# Mutating a minibinder against a DinB family protein

The target, a DinB family protein from Deinococci: MNQELKTFYDLAKDTRAGVLDWLETLPPEVFTLEHEQFAYGSLRNIYAHIADCYLWWVGAVGLGLEQNVIKAKEVSELREAFSKLDATINEALGSFDSLDEPFSWTSPKGYKEILTRRWLILHPITHEFHHKGQALALARVLGHSHPGNPDTDLVTPKAIGEIK

The starting binder, 81 residues long: SAIMRSVTPDELELAQAYARGWNDYVYNGMDEDEDEAKARYERAKDEALDAFLREHGLATPEGRARMKTKMDQAAEWLINT

Here is the predicted structure of the unmutated complex.
Amino acid sequence: MNQELKTFYDLAKDTRAGVLDWLETLPPEVFTLEHEQFAYGSLRNIYAHIADCYLWWVGAVGLGLEQNVIKAKEVSELREAFSKLDATINEALGSFDSLDEPFSWTSPKGYKEILTRRWLILHPITHEFHHKGQALALARVLGHSHPGNPDTDLVTPKAIGEIK
Amino acid sequence: SAIMRSVTPDELELAQAYARGWNDYVYNGMDEDEDEAKARYERAKDEALDAFLREHGLATPEGRARMKTKMDQAAEWLINT
């Protein structure tokens, strides 16, 4: 198991927990409120898409699992979806080897790419932070600015004994 | 990605319209009848494709089939990344 990828994902997961906590403080109608200038439209849709990206690249492409699209109406359902996909990510971190060996892949619709297993892990993580930035911007546009988390990109590690 | 380097700017706009339709169907369609939401999505794709084909002088059965395949592939990348 690559420890650096594991640590990166665990810190991303802890960062996500803080965002989900904040999203839960918003009025439910704000969570699903759409703005035409934002991809996916709403905070709910952005975070469902983040989860779907992990499940697609790591779960379906990397592990050969059947993919189901995340449908979550409220934050508690997002938490459940991320909790389940954490098991998928940990399975990949434990089983992927030859991380930098290129392989050819053909999508279900037939386009072709050359990928690596390292990319399958890294892309969803960096993609999450890309969309986290979009979500914070969208919330500000909707009048519900994030309170300025001092760990804006990645949370600092917790005290010794709290870090997994 | 290889697929995104293969599309023209106008083709990219069509693929983006496909991806927006999918995102609306999947994420906003939860309160609708599934068959109706899916039919609306498929109609929106067909309308956008046919308009594109007319604009570019490709409105033949062969032109339509080729562009539909290319746009389904490009949209699949956009939806999943």
């Amino acid at each position: 198991m690559n420890q650096e990828l594991k640590t990166f994902y665990d810190l991303a997961k802890d960062t996500r927990a803080g965002v989900l906590d904040w999203l839960e403080t918003l009025p439910p109608e704000v969570f699903t409120l759409e703005h035409e200038q934002f991809a996916y439209g709403s905070l709910r849709n952005i975070y469902a898409h983040i989860a779907d990206c992990y499940l697609w690249w790591v779960g379906a492409v990397g592990l050969g699992l059947e993919q189901n699209v995340i449908k979550a109406k409220e934050v508690s359902e997002l938490r459940e979806a991320f909790s389940k996909l954490d098991a998928t990510i940990n399975e990949a971190l434990g089983s992927f080897d030859s991380l930098d060996e290129p392989f050819s892949w053909t999508s279900p619709k037939g386009y072709k790419e050359i990928l690596t297993r390292r990319w399958l892990i890294l892309h969803p993580i960096t993609h999450e932070f890309h969309h986290k930035g979009q979500a914070l911007a969208l919330a500000r546009v909707l009048g519900h600015s994030h309170p300025g988390n001092p760990d804006t990109d990645l949370v600092t590690p917790k005290a010794i004994g709290e870090i997994k | 990605s290889a697929i995104m380097r293969s599309v023209t700017p106008d083709e990219l706009e069509l693929a983006q319209a496909y991806a927006r339709g999918w995102n609306d169907y999947v994420y906003n369609g939860m309160d609708e009848d599934e068959d109706e939401a899916k039919a609306r999505y498929e109609r929106a794709k067909d309308e956008a494709l046919d308009a594109f084909l007319r604009e570019h002088g490709l409105a033949t059965p062969e032109g339509r089939a080729r562009m539909k395949t290319k746009m389904d592939q490009a949209a699949e990348w956009l939806i999943n990344t």

The binder's helix 2 and the following loop lie near target Y40, R44–D52 and V69–K73. Its helix 4 and both ends lie near target W56, W57, S107–E113 and W119–H127. All structures and binding effects here are computed; none is measured.

## 1. G29S

Q: Binder G29, in the loop after helix 2, has no steady target contact. Is predicted binding better after G29S, or not?

A: Better, yes, and this candidate becomes the running best. S29 makes no steady contact either, but binder V26 gains a backbone hydrogen bond to target K71, while binder Y27 leaves target Y40. Serine may help indirectly by restricting the loop.

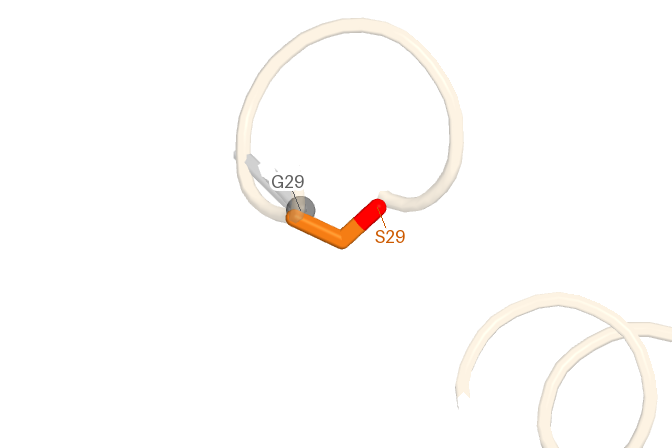
G29S, with the old side chain gray and the new one orange; target residues, blue in these close-ups, are too distant to appear. Dashes in these pictures mark polar contacts in a single prediction; the text counts only contacts that most of the models share.

## 2. N23H, W77Y, N80S

Q: Binder N23 (helix 2) touches target Y40. In helix 4, W77 rests on target W57, Y111 and E113, while N80 touches target W56 and hydrogen-bonds through its backbone to W57. Is the N23H, W77Y, N80S candidate predicted to bind less well than the running best?

A: No, about as well, so it is not kept. H23 still touches target Y40, and Y77 retains only Y111. S80 trades packing on target W56 for W57 and hydrogen-bonds to Y111. Gains and losses may cancel.

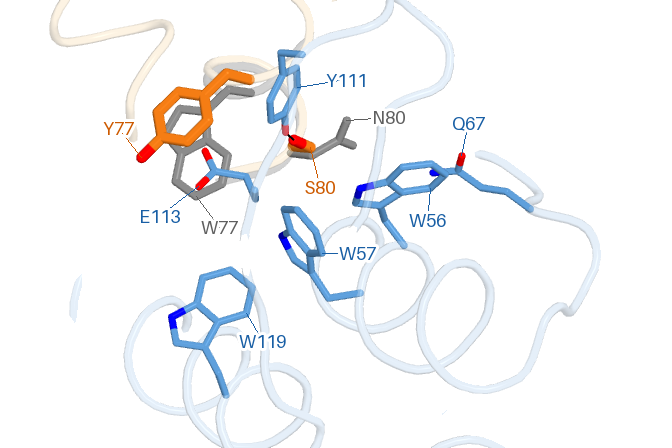
N80S and W77Y near target W56, W57, Y111, E113 and W119.

## 3. N80H

Q: Binder N80 sits against target W56, with a backbone bond to W57. Statement: N80H would impair predicted recognition of the target. True?

A: Not true; modelled recognition improves, and N80H is carried forward. H80 keeps the backbone bond and packs against both tryptophans. Its flat ring probably suits this aromatic surface.

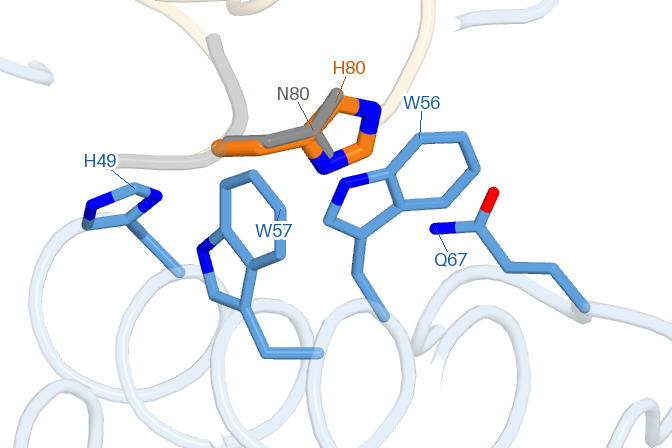
N80H near target H49, W56 and W57.

## 4. I3R

Q: Binder I3, in helix 1, leans on target Y111. Is predicted binding better after I3R, or not?

A: It is worse, and I3 stays. R3 finds no steady contact, and binder A2 loses its backbone bond to target E113. A flexible, charged side chain seems a poor substitute for hydrophobic packing on the tyrosine.

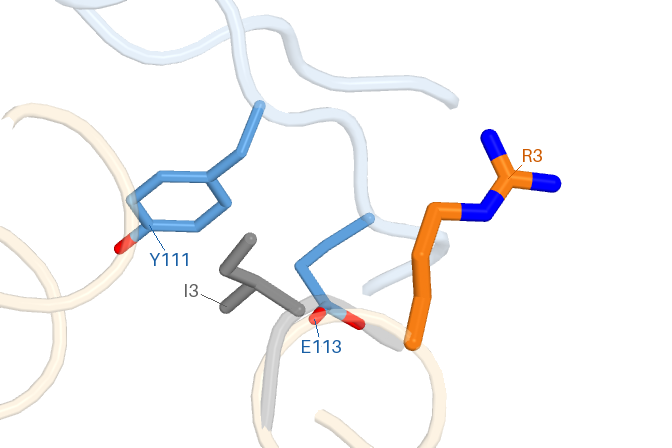
I3R near target Y111 and E113.

## 5. A19V, V26A, T81H

Q: In binder helix 2, A19 has no steady contact, while V26 touches target V69 and makes a backbone bond to K71. Terminal T81 touches target W57 and H123, with a backbone bond to H127. Is the A19V, V26A, T81H candidate predicted to bind less well than the running best?

A: No, it is predicted to bind better and becomes the running best. V19 reaches target Y40, A26 keeps only the K71 bond, and H81 packs against W57, W119 and H123. Binder N23 also gains a hydrogen bond to target N45. Added aromatic packing may help, but no single mutation can be credited.

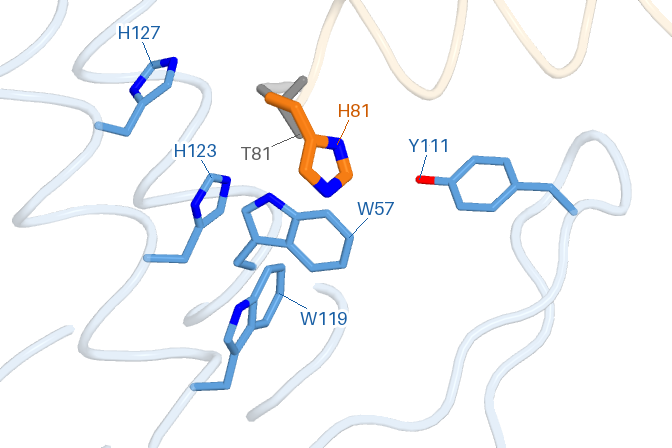
T81H near target W57, W119, H123 and H127.

## 6. E76D

Q: Binder E76, in helix 4, hydrogen-bonds to target S107 and the K109 backbone, and lies against K109 and Y111. Statement: E76D would impair predicted recognition. True?

A: True, modelled recognition suffers, so E76 stays. D76 keeps the packing but loses both hydrogen bonds. With the same charge and one carbon fewer, aspartate probably falls short.

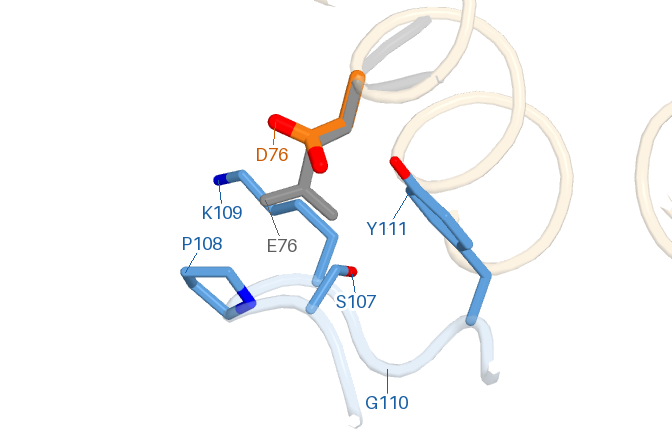
E76D near target S107, K109 and Y111.

## 7. F52Y

Q: Binder F52, in helix 3, has no steady target contact. Is predicted binding better after F52Y, or not?

A: Not better; it is about unchanged, and the mutation is dropped. Y52 also stays clear of the target, so its hydroxyl apparently adds nothing to the interface.

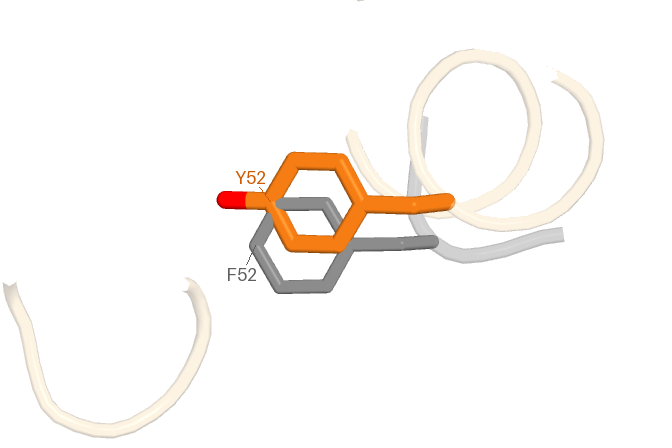
F52Y, with no target residue close enough to draw.

## 8. D31N

Q: Binder D31, in the loop after helix 2, forms a salt bridge with target K73. Is the D31N candidate predicted to bind less well than the running best?

A: Yes, less well, and D31 stays. N31 makes only a hydrogen bond to target K73, and binder N23 and A26 lose their hydrogen bonds. Since the shape barely changes, the missing charge is the likely cause.

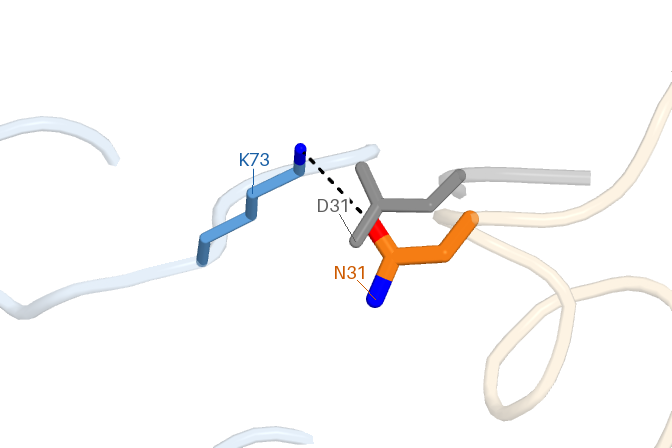
D31N beside target K73.

## 9. I3L

Q: Binder I3 packs against target Y111. Statement: I3L would impair predicted recognition. True?

A: Not true; modelled recognition holds about steady, and the running best stands. L3 also rests on target Y111, suggesting that hydrophobic character matters more here than exact branching.

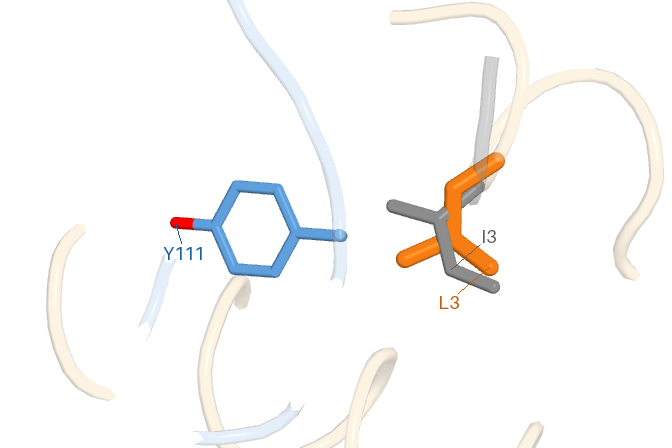
I3L beside target Y111.

## 10. D31N, Q73D, E76I

Q: Binder D31 pairs with target K73. In helix 4, Q73 and E76 both touch target K109 and Y111 and hydrogen-bond to the K109 backbone; E76 also bonds to S107. Is predicted binding better after D31N, Q73D and E76I, or not?

A: It is far worse, and the candidate is discarded. N31 again loses the salt bridge. D73 hydrogen-bonds to target S107 and the K109 and Y111 backbones, while I76 only packs, on W56 and P108. D31N is unfavorable alone, and losing E76's polar tip may add to the cost.

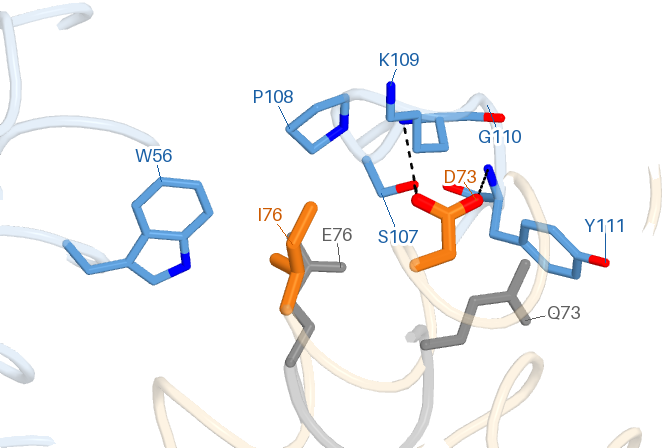
Q73D and E76I near target W56, S107, P108, K109 and Y111.

## 11. N28H

Q: Binder N28, in helix 2, hydrogen-bonds to target E34, R44 and N45. Is the N28H candidate predicted to bind less well than the running best?

A: Yes, less well, so N28 remains. H28 touches target Y40 and keeps the E34 and N45 bonds but loses R44. Binder N23 and A26 lose their hydrogen bonds too. The compact amide probably fits this network better than a ring.

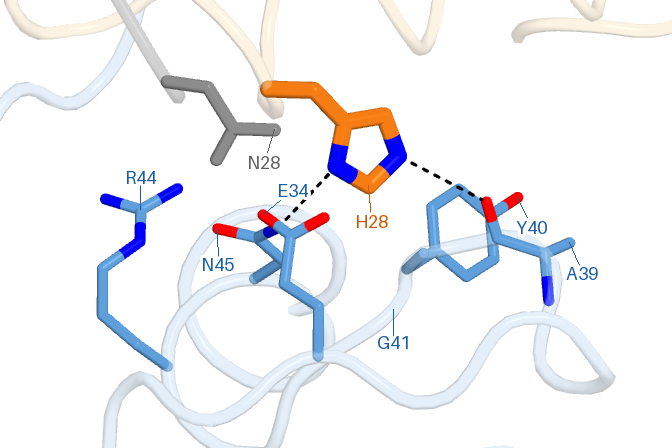
N28H near target E34, Y40, R44 and N45.

## 12. V19E, Y27F, H81Y

Q: Binder V19 touches target Y40, and H81 touches W57, W119 and H123. Binder Y27, in helix 2, nestles among target Y40, N45, A48, H49 and V69 and hydrogen-bonds to D52. Statement: V19E, Y27F and H81Y together would impair predicted recognition. True?

A: Not true; modelled recognition stays about level, and the running best is unchanged. E19 only grazes target Y40, and F27 loses H49, D52 and V69. Y81 leaves target W57 but adds backbone bonds to H123 and H127, which may compensate.

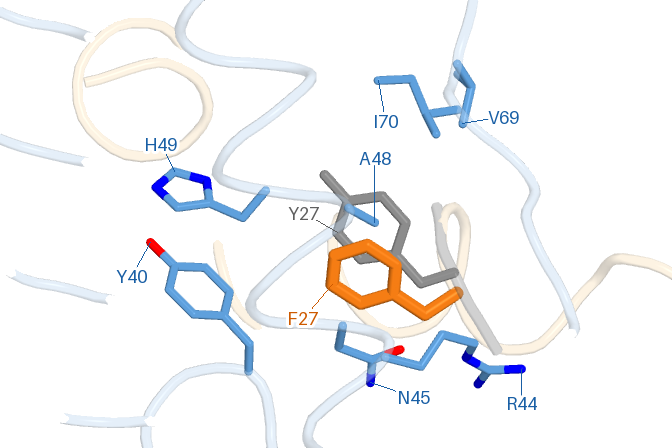
Y27F near target Y40, N45, A48, H49 and V69.

## 13. D31W

Q: Binder D31 makes its salt bridge to target K73. Is predicted binding better after D31W, or not?

A: It is worse, and D31 is retained. W31 lies against the lysine, while binder N23 loses its contacts with target Y40 and N45. Bulk apparently cannot replace the charge pair.

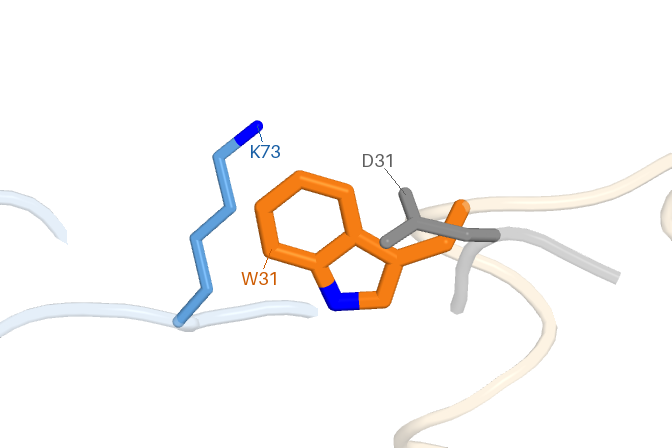
D31W beside target K73.

## 14. Y25H

Q: Binder Y25, in helix 2, only brushes target K71. Is the Y25H candidate predicted to bind less well than the running best?

A: Yes, far less well, and it is rejected. The candidate cannot be placed reliably on the target. Such a faint contact does not explain this; Y25 may support the binder's own fold.

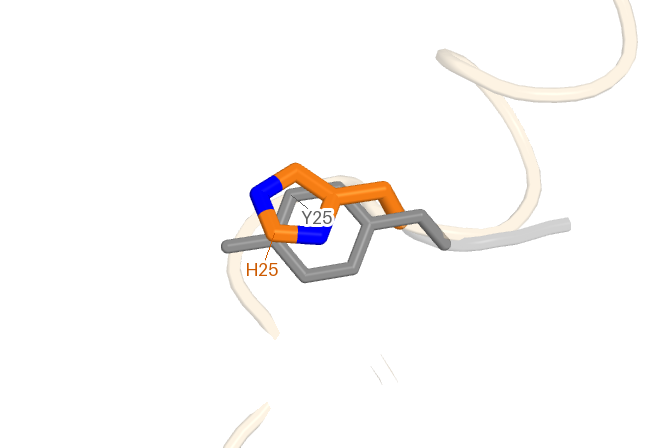
Y25H laid onto the earlier design's pose, with no target residue close enough to draw.

## 15. S1I, E76S, H80K

Q: Binder S1, at the N-terminus, hydrogen-bonds to target E113, and E76 to S107 and K109. Binder H80 packs on target W56 and W57 and hydrogen-bonds to W56. Statement: S1I, E76S and H80K together would impair predicted recognition. True?

A: True, modelled recognition falls sharply, and none is kept. I1 barely reaches target E113, S76 merely touches K109, and K80 keeps its packing and backbone bonds but loses the W56 bond. The combined loss of hydrogen bonds is a plausible cause.

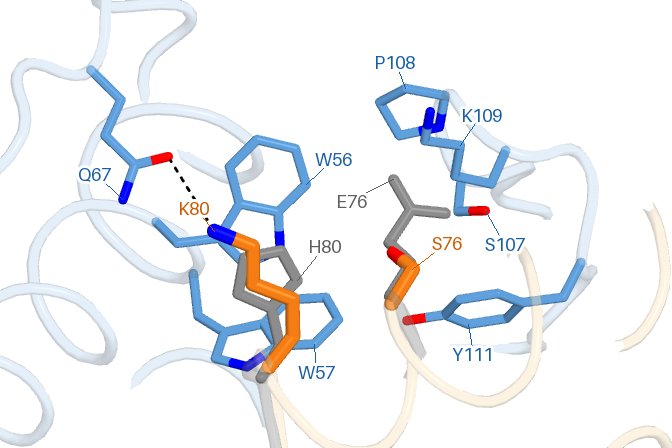
H80K and E76S near target W56, W57, S107, K109 and Y111.

## 16. D31S

Q: Binder D31 offers its negative charge to target K73. Is predicted binding better after D31S, or not?

A: It is worse, so D31 stays. S31 has no steady contact, and nothing else shifts at the interface, which points to the salt bridge as the reason.

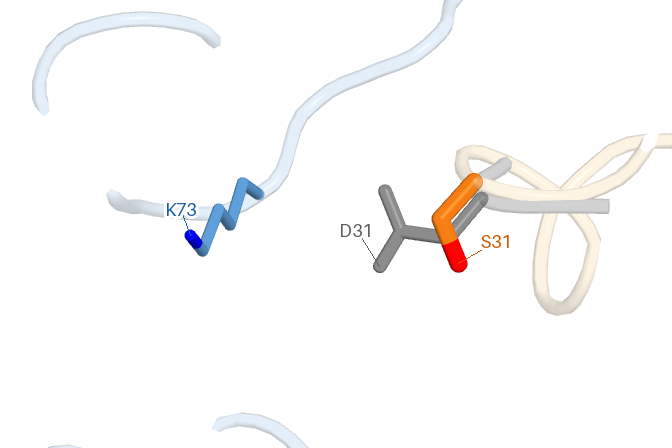
D31S near target K73.

## 17. Y27K, M30Y, I79N

Q: Binder Y27 sits among target Y40, N45, A48, H49, D52 and V69. Loop residue M30 touches target R44, K71, A72 and K73, while I79 (helix 4) grazes Y40 and H49. Is the Y27K, M30Y, I79N candidate predicted to bind less well than the running best?

A: Yes, less well, and it is set aside. K27 swaps the tyrosine's contacts for a salt bridge with target E34, Y30 retains only K71 and K73, and N79 makes a backbone bond to H49. Lost packing probably outweighs the new bonds, though the mutations' shares are unknown.

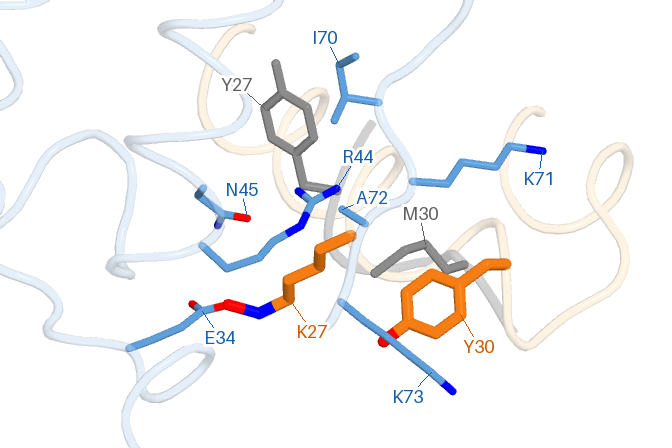
Y27K and M30Y near target E34, R44, N45 and K71–K73.

## What the predictions favor

The overall best is candidate 5, carrying A19V, V26A, G29S, N80H and T81H: SAIMRSVTPDELELAQAYVRGWNDYAYNSMDEDEDEAKARYERAKDEALDAFLREHGLATPEGRARMKTKMDQAAEWLIHH

It is predicted to bind far better than the start, with a confidently modelled interface.

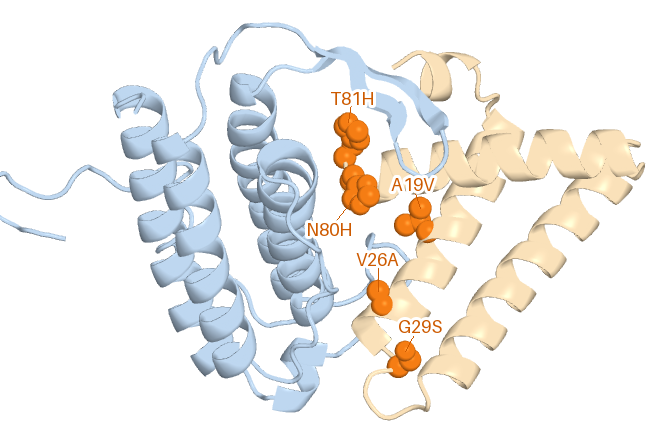
The final complex, target pale blue and binder pale orange, with side chains that differ from the start as orange spheres.

Around binder helix 2, the predictions favor a small amide at 28 for target E34, R44 and N45, and a negative charge at 31 for target K73. They also favor keeping Y25 and the serine at 29. An aromatic ring at 27 and methionine at 30 pack widely, though neither is tested alone.

Elsewhere, they favor a hydrophobic residue at binder position 3 for target Y111, glutamate's reach at 76 for target S107 and K109, and histidine at 80 for target W56 and W57. A ring at 81 appears to suit target W119 and H123.

The changes they disfavor are neutralizing binder position 31, shortening 76, placing arginine at 3, and putting histidine at 25 or 28.